# Matching charge and shape on a RelE/ParE family toxin

Burying a nonpolar side chain is generally favorable, while burying a charge is costly unless it finds a partner. The site considered here, on a type II toxin-antitoxin system RelE/ParE family toxin from Bacteroidales, mixes both kinds of group, so a binder must cover the one while accommodating the other. Nothing here was measured: all structures and outcomes come from computational prediction.

Target sequence: MREVLISSSVSNKIDDLKDYLIFELKLSEEAAMRRIDRISDFLTSLHVSVDYPLCRFRKWRLLGYRCAVFEKRWVFAYELFEDGIIVKDMFHVSLLVE

Starting design, a 76-residue minibinder: MTEEDLKKLGGSSAFKKLMEKAPYLTKKEFLELAKELFANSSSPIARFLASPKSEDDIEQFVEFFNFLHFVIKKRQ

In silico complex, binder last:
């Protein structure tokens, strides 16, 4: 099983999303946490899934990053290493430009 | 997006005008206003807006801009 590590940048963006769900969308903390847990489950699943293709975004493709798409909404750029995966960045699918 | 990209967007006249009117717009109206306000930009946002959009794409764009607006306000 490959280890999945989350960069601080991604962790911060997930925290921002949780705050948005609670304070802007007015979800209960439980409902917001369930949404965040689905993201965590998706990222954890990368340790057993077939790897996604290299990112189309040139900056990340040149770095060798792969882009995993969550629910057609969030993209997680990740890098492989021998013992695992490091999730390097998170951004919205609307920013996928060549 | 970087912190610099967020600060640049938050300071733009187009973004401020769009988000000021956002509570009074349908999702379709929001998209159409965004197209108008970002028309002079060579930004990734302008390029995204130039292609055809499904109803799901419109919904995600509105949600994404609301999220960005929240993050920009939080950082101020």
């Amino acid at each position: 099983m490959r280890e999945v590590l989350i960069s601080s940048s991604v962790s911060n963006k997930i925290d921002d999303l949780k705050d948005y769900l609670i304070f802007e969308l007015k979800l209960s903390e439980e409902a917001a946490m369930r949404r965040i847990d689905r993201i965590s489950d998706f990222l954890t699943s990368l340790h057993v899934s077939v790897d996604y293709p290299l990112c189309r975004f040139r900056k990340w493709r040149l770095l060798g990053y792969r882009c995993a798409v969550f629910e057609k909404r969030w993209v997680f750029a990740y890098e492989l290493f021998e013992d695992g995966i490091i999730v390097k960045d998170m951004f919205h699918v609307s920013l996928l430009v060549e | 997006m970087t912190e610099e990209d967020l600060k640049k967007l938050g300071g733009s006249s187009a973004f401020k005008k769009l988000m000021e009117k956002a509570p009074y717009l349908t999702k379709k109206e929001f998209l159409e206003l965004a197209k108008e306000l970002f028309a002079n930009s060579s930004s990734p946002i302008a390029r995204f807006l130039a292609s055809p959009k499904s109803e799901d794409d419109i919904e995600q764009f509105v949600e994404f801009f609301n999220f960005l607006h929240f993050v920009i306000k939080k950082r101020q």

Each mutant is made from the best design so far, called the template, and is compared with it. Mutations are always in the binder, whose helix 5 supplies most of the starting interface.

## 1. F70Y+K73H+R75H

This mutant is inferior by the score, and its position on the target cannot be predicted reliably. In the template, binder F70 lies against target D19, Y20, F23 and E24, binder R75 forms a salt bridge with target D16, and binder K73 has no stable partner. Histidine is shorter than arginine and mostly neutral, so losing the bridge is one plausible cause.

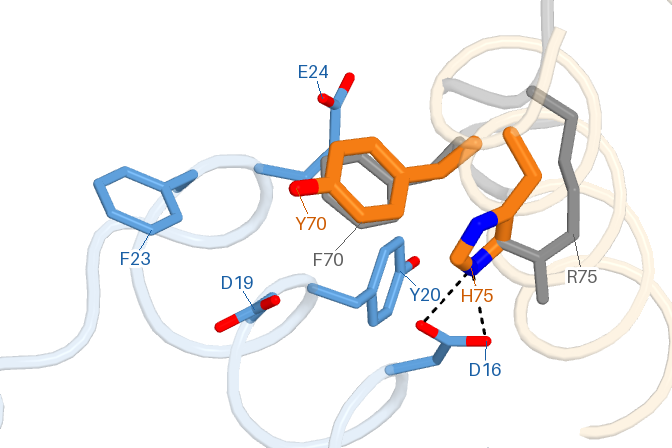
F70Y and R75H near target D16, D19, Y20, F23 and E24, with old side chains in gray, new ones in orange and target residues in blue. Dashes in these pictures mark polar contacts in a single prediction; only those that persist from model to model count as bonds in the text.

## 2. P44M+E63A+F70Y

The score finds this combination inferior, with no dependable placement. Alanine cannot keep binder E63's salt bridge to target R73, while methionine replaces a helix 4 proline that only grazes target V97. F70Y recurs, but without a single mutant its added hydroxyl cannot be blamed.

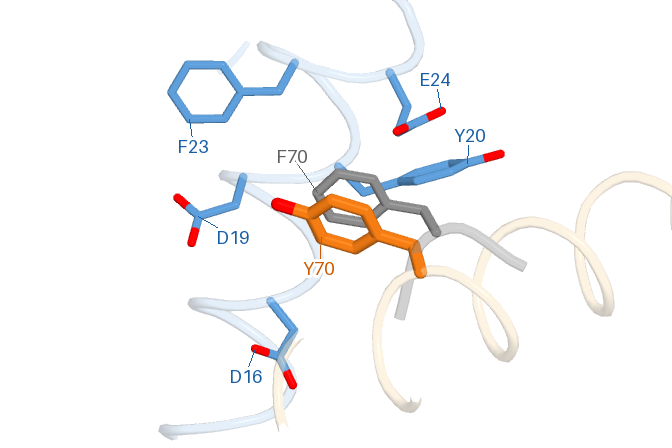
F70Y beside target D16, D19, Y20, F23 and E24.

## 3. Q60A

Q60A is superior by the score and becomes the template. The glutamine, in helix 5, hydrogen-bonds to the backbone of target K72. Alanine instead rests against target R73, and binder D56 gains a salt bridge to that arginine. The smaller side chain probably lets the surfaces fit more closely, repaying the lost hydrogen bond.

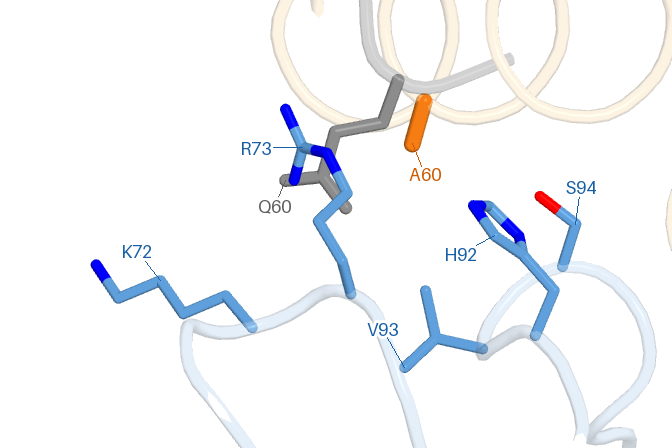
Q60A with target K72, R73, H92, V93 and S94.

## 4. K74N

By the score, the mutant is inferior, and its binding mode is uncertain. Binder K74 forms salt bridges with D16 and D19, about a turn apart on a target helix. Asparagine has neither the charge nor the reach of lysine, which likely explains the cost.

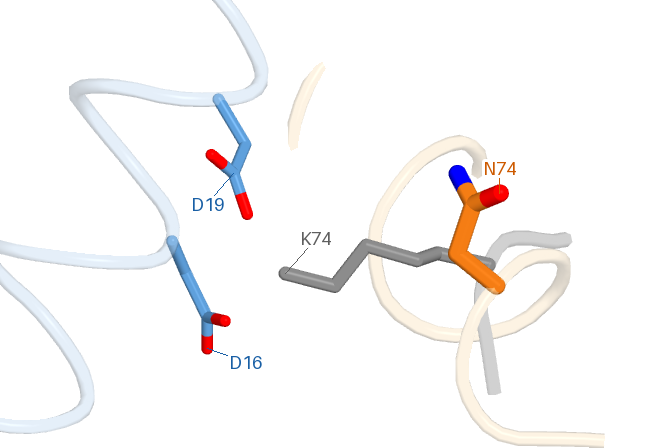
K74N opposite target D16 and D19.

## 5. A60N+F64R

This pair is far inferior by the score and yields no trustworthy complex. Asparagine adds bulk where binder A60 meets target R73. Arginine replaces the F64 ring, which lies against target H92 and L95, and may put a charge where it is poorly solvated.

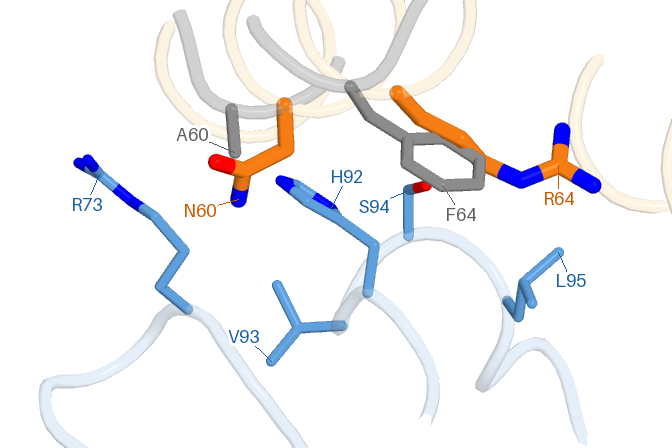
F64R and A60N with target R73, H92, V93, S94 and L95.

## 6. R47F+E63Y

The result is inferior by the score, with the binder's orientation unresolved. In the template, binder R47 in helix 4 leans on target V97, and binder E63 pairs with target R73. Two flexible, charged side chains become bulky rings, and either could fit poorly.

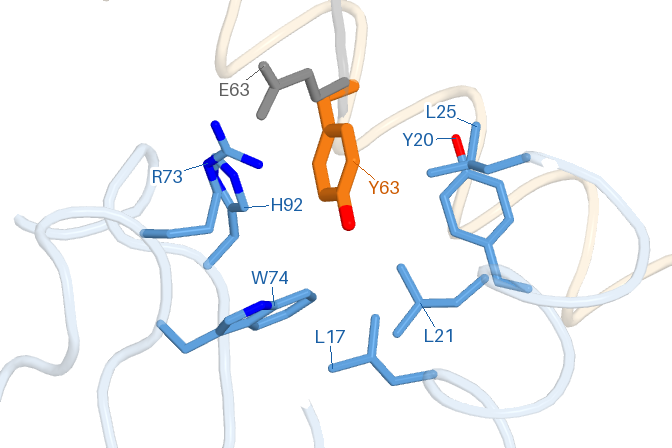
E63Y with target L17, Y20, L21, L25, R73, W74 and H92.

## 7. F48L+E63R+K74E

The score rates this mutant far inferior, and no reliable arrangement emerges. F48L shrinks a helix 4 contact with target S94. The other mutations reverse charges, setting an arginine against target R73 and a glutamate against target D16 and D19. Repulsion in place of salt bridges is the likely explanation.

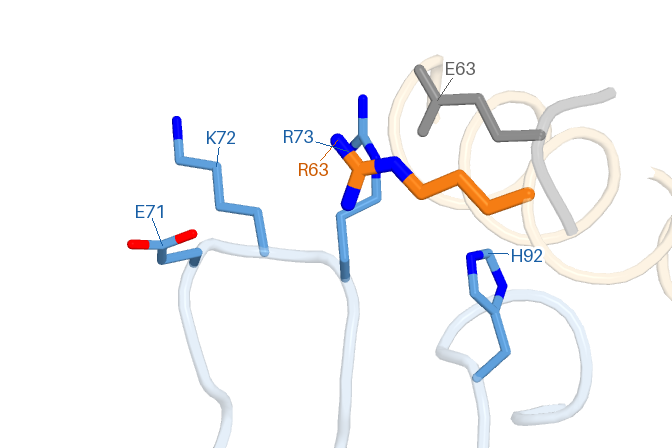
E63R laid onto the template's pose, with target E71, K72, R73 and H92.

## 8. D56E+F67S+K74N

These mutations give a far inferior design by the score, without a well-defined complex. Binder F67 nestles among target D16, L17, Y20 and W74, and serine would leave much of that space empty. K74N is already costly alone, and D56E lengthens a partner of target R73, so the drop cannot be assigned to F67S alone.

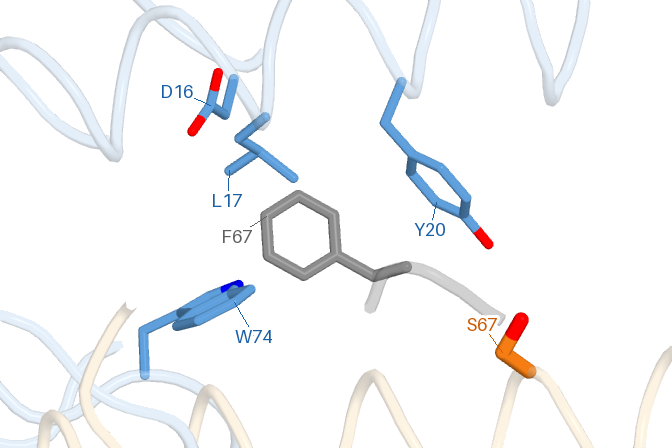
F67S laid onto the template's pose, with target D16, L17, Y20 and W74.

## 9. F48L+N66H+L68F

This mutant is superior by the score, and all three mutations enter the template. Binder position 48 shifts from target S94 to V97, a nonpolar match for leucine. H66 touches target Y20 as the asparagine did, and position 68 still has no lasting target contact.

Elsewhere, binder M1 gains a backbone-to-backbone hydrogen bond with target L95, binder L6 meets the same leucine, and binder P44 settles against target V97. Better coverage of the target's C-terminal end may explain the gain, though no single mutation can be credited.

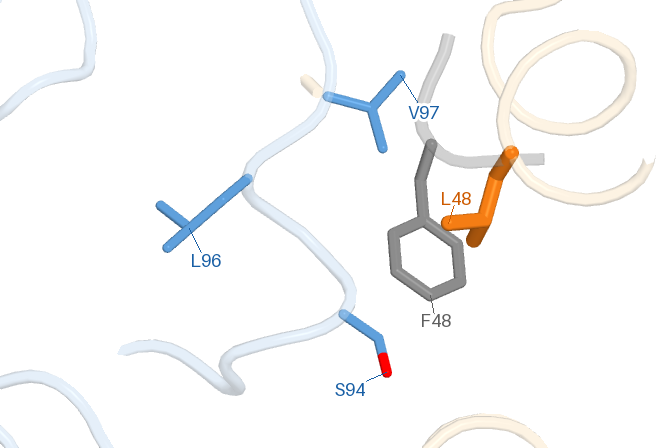
F48L near target S94, L96 and V97.

## 10. F64Y

F64Y is far inferior by the score, and the binder can no longer be placed with confidence. In the template, binder F64 sits against target H92, S94 and L95. Tyrosine adds only a hydroxyl, which suggests a snug site with little room for extra bulk or polarity.

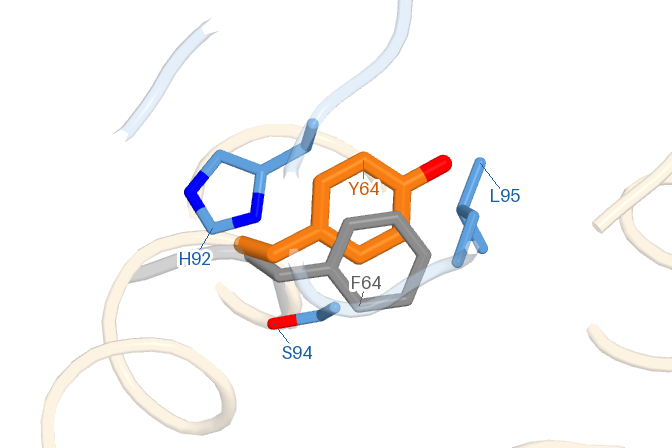
F64Y with target H92, S94 and L95.

## 11. L6F+R47I+E59Y

By the score, this design is far inferior. Binder position 6, in helix 1, keeps its contact with target L95, and position 59 still only brushes target R73. Binder R47's hydrogen bond to the backbone of target E98 disappears, leaving an isoleucine that just skims target V97. Binder P44 also loses its hold on V97. A looser grip on the tail may contribute, but the contacts do not clearly explain so large a drop.

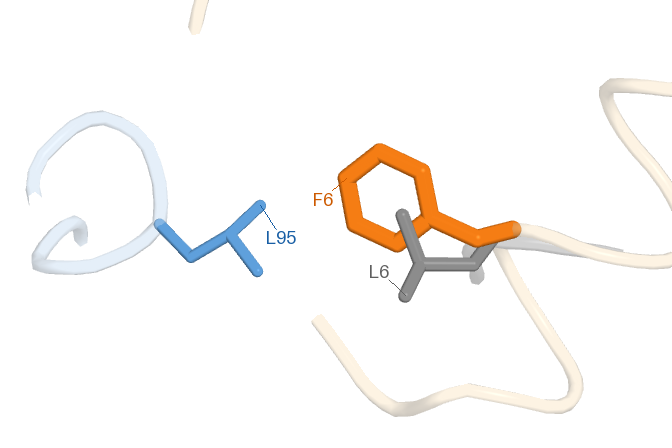
L6F beside target L95.

## 12. F64Q

The glutamine mutant is far inferior by the score, and its docking is ambiguous. A flexible amide replaces the ring that covers target H92, S94 and L95. Taken with the tyrosine and arginine variants, this suggests that binder position 64 needs a well-fitted, wholly nonpolar side chain.

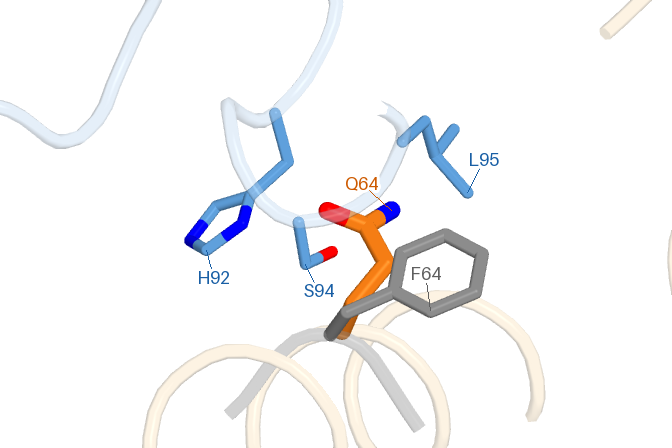
F64Q with target H92, S94 and L95.

## 13. S43E+E63Q

The score judges this pair superior, and both mutations are carried forward. Binder Q63 keeps the glutamate's hydrogen bond to target H92 but loses the salt bridge to target R73. Position 43, in helix 4, has no regular target contact before or after. Binder L48 gains contact with target S94, while binder M1 leaves target L95 and binder P44 leaves target V97. These contacts do not explain the gain, but they show that the salt bridge at position 63 is dispensable here.

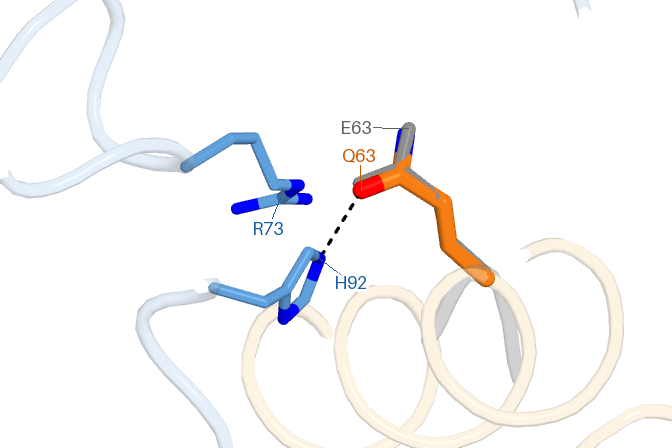
E63Q near target R73 and H92.

## 14. F67I+F70N+V71I

This triple mutant is far inferior by the score and has no dependable binding mode. It removes both binder rings that flank target Y20 and enlarges binder V71, which touches target D16. Branched isoleucine and small, polar asparagine probably cannot replace those broad, flat surfaces.

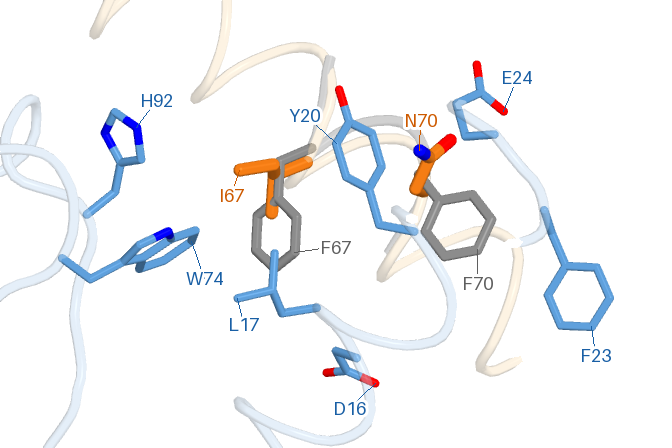
F67I and F70N laid onto the template's pose, with target D16, L17, Y20, F23, E24, W74 and H92.

## 15. R47A

Alanine here is inferior by the score. Binder R47 lies along target V97 and E98 and hydrogen-bonds to the E98 backbone, whereas A47 keeps no consistent contact. Binder L48 moves from target S94 to V97, evidently without compensating. Arginine's long stem and hydrogen-bonding tip both seem suited to this tail.

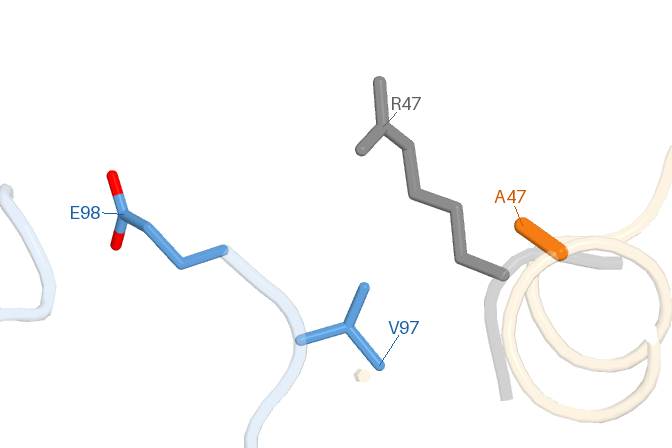
R47A beside target V97 and E98.

## 16. L6F+R47Y+K74N

The outcome is far inferior by the score, and the predicted placement is unreliable. Binder L6 only grazes target L95 in the template, but R47 holds the target's tail and K74 pairs with target D16 and D19. Substitutions at 47 and 74 are each costly alone, so their effects may compound.

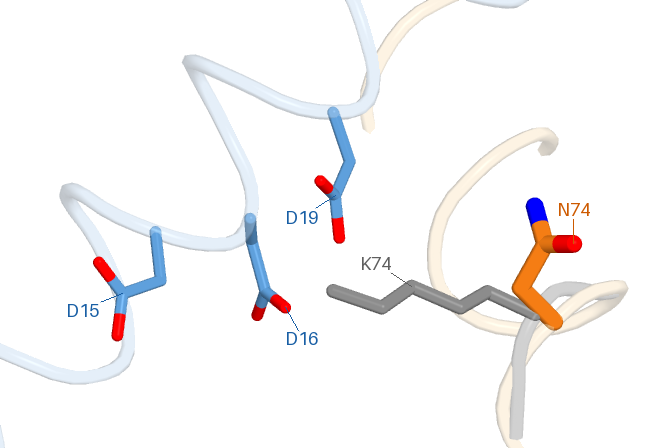
K74N with target D15, D16 and D19.

## 17. K28R+A46R+Q63E

This mutant proves superior by the score and becomes the template. The restored binder E63 lies against target R73, regains the salt bridge and keeps the hydrogen bond to target H92, while binder L48 loses contact with target S94. Positions 28 and 46, in helices 3 and 4, have no persistent target contact before or after. The bridge is a tempting explanation, but mutant 13 improves while losing it, and neither mutant isolates position 63.

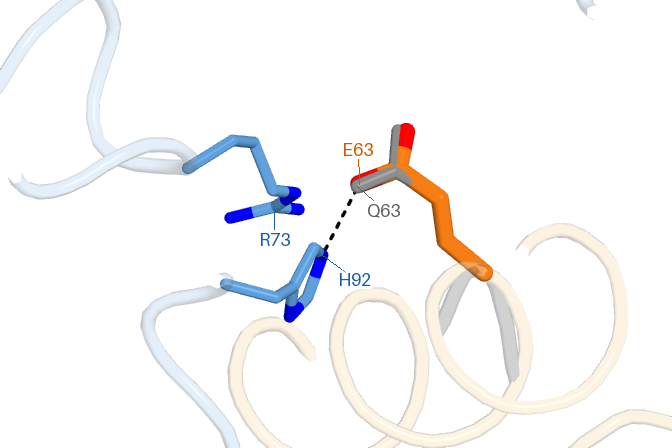
Q63E near target R73 and H92.

## 18. D56S+F61I+F70L

By the score, this combination is inferior. Binder S56 trades a salt bridge with target R73 for hydrogen bonds. Binder F61's backbone hydrogen bond to target S94 gives way to a glancing contact from I61, and binder A60 loses its own bond to S94. Binder L70 touches only target D19, giving up Y20, F23 and E24. New contacts from binder M1, L48 and E63, to target L95, S94 and Y20 respectively, apparently do not offset these losses.

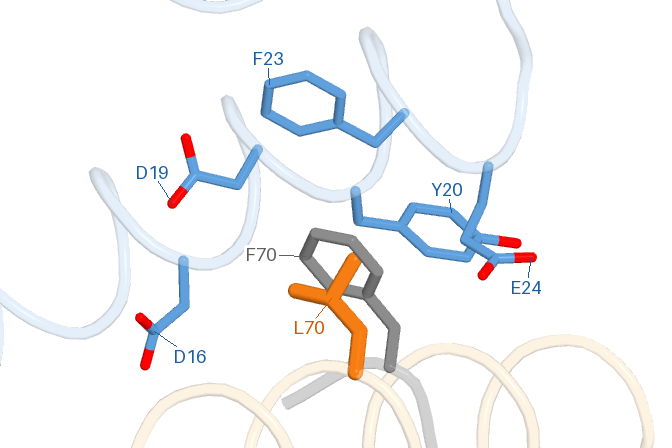
F70L with target D16, D19, Y20, F23 and E24.

## What the target asks of a binder

The best design is mutant 17, which differs from the start by K28R+S43E+A46R+F48L+Q60A+N66H+L68F. It is far superior to the start by the score, and its interface is predicted with confidence.

Final sequence: MTEEDLKKLGGSSAFKKLMEKAPYLTKREFLELAKELFANSSEPIRRLLASPKSEDDIEAFVEFFHFFHFVIKKRQ

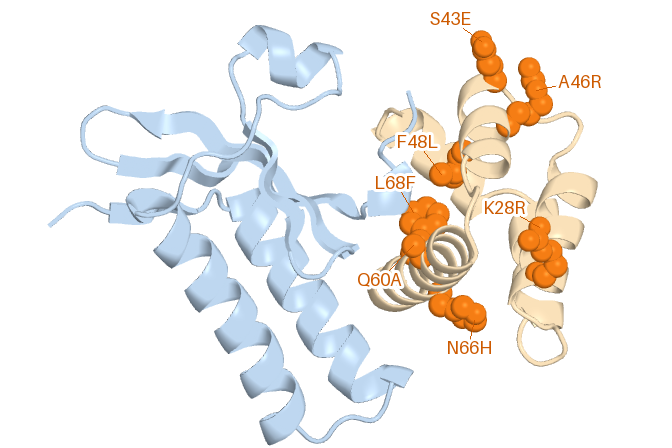
The whole final complex, with the target in pale blue, the binder in pale orange and side chains that differ from the start as orange spheres.

The predictions favor a binder helix presenting three phenylalanines. F64 covers target H92, S94 and L95, F67 sits among target D16, L17, Y20 and W74, and F70 spans target D19, Y20, F23 and E24. The evidence is firmest for F64, since the other two are changed only in combinations.

Complementary charges flank these rings. Binder K74 pairs with target D16 and D19, and binder R75 with D16, which binder V71 also touches. At the other end, binder D56, E59 and E63 pair with target R73, although glutamine is tolerated at 63. Small A60 fits against R73, and the backbones of binder residues 60 and 61 hydrogen-bond to target S94. Arginine is also favored at binder position 47, facing the target's tail, though it is not among the final design's main contacts.

The predictions argue against polar groups at binder position 64, smaller side chains at 67 and 70, removing K74 or R47, and placing like charges opposite target R73, D16 or D19.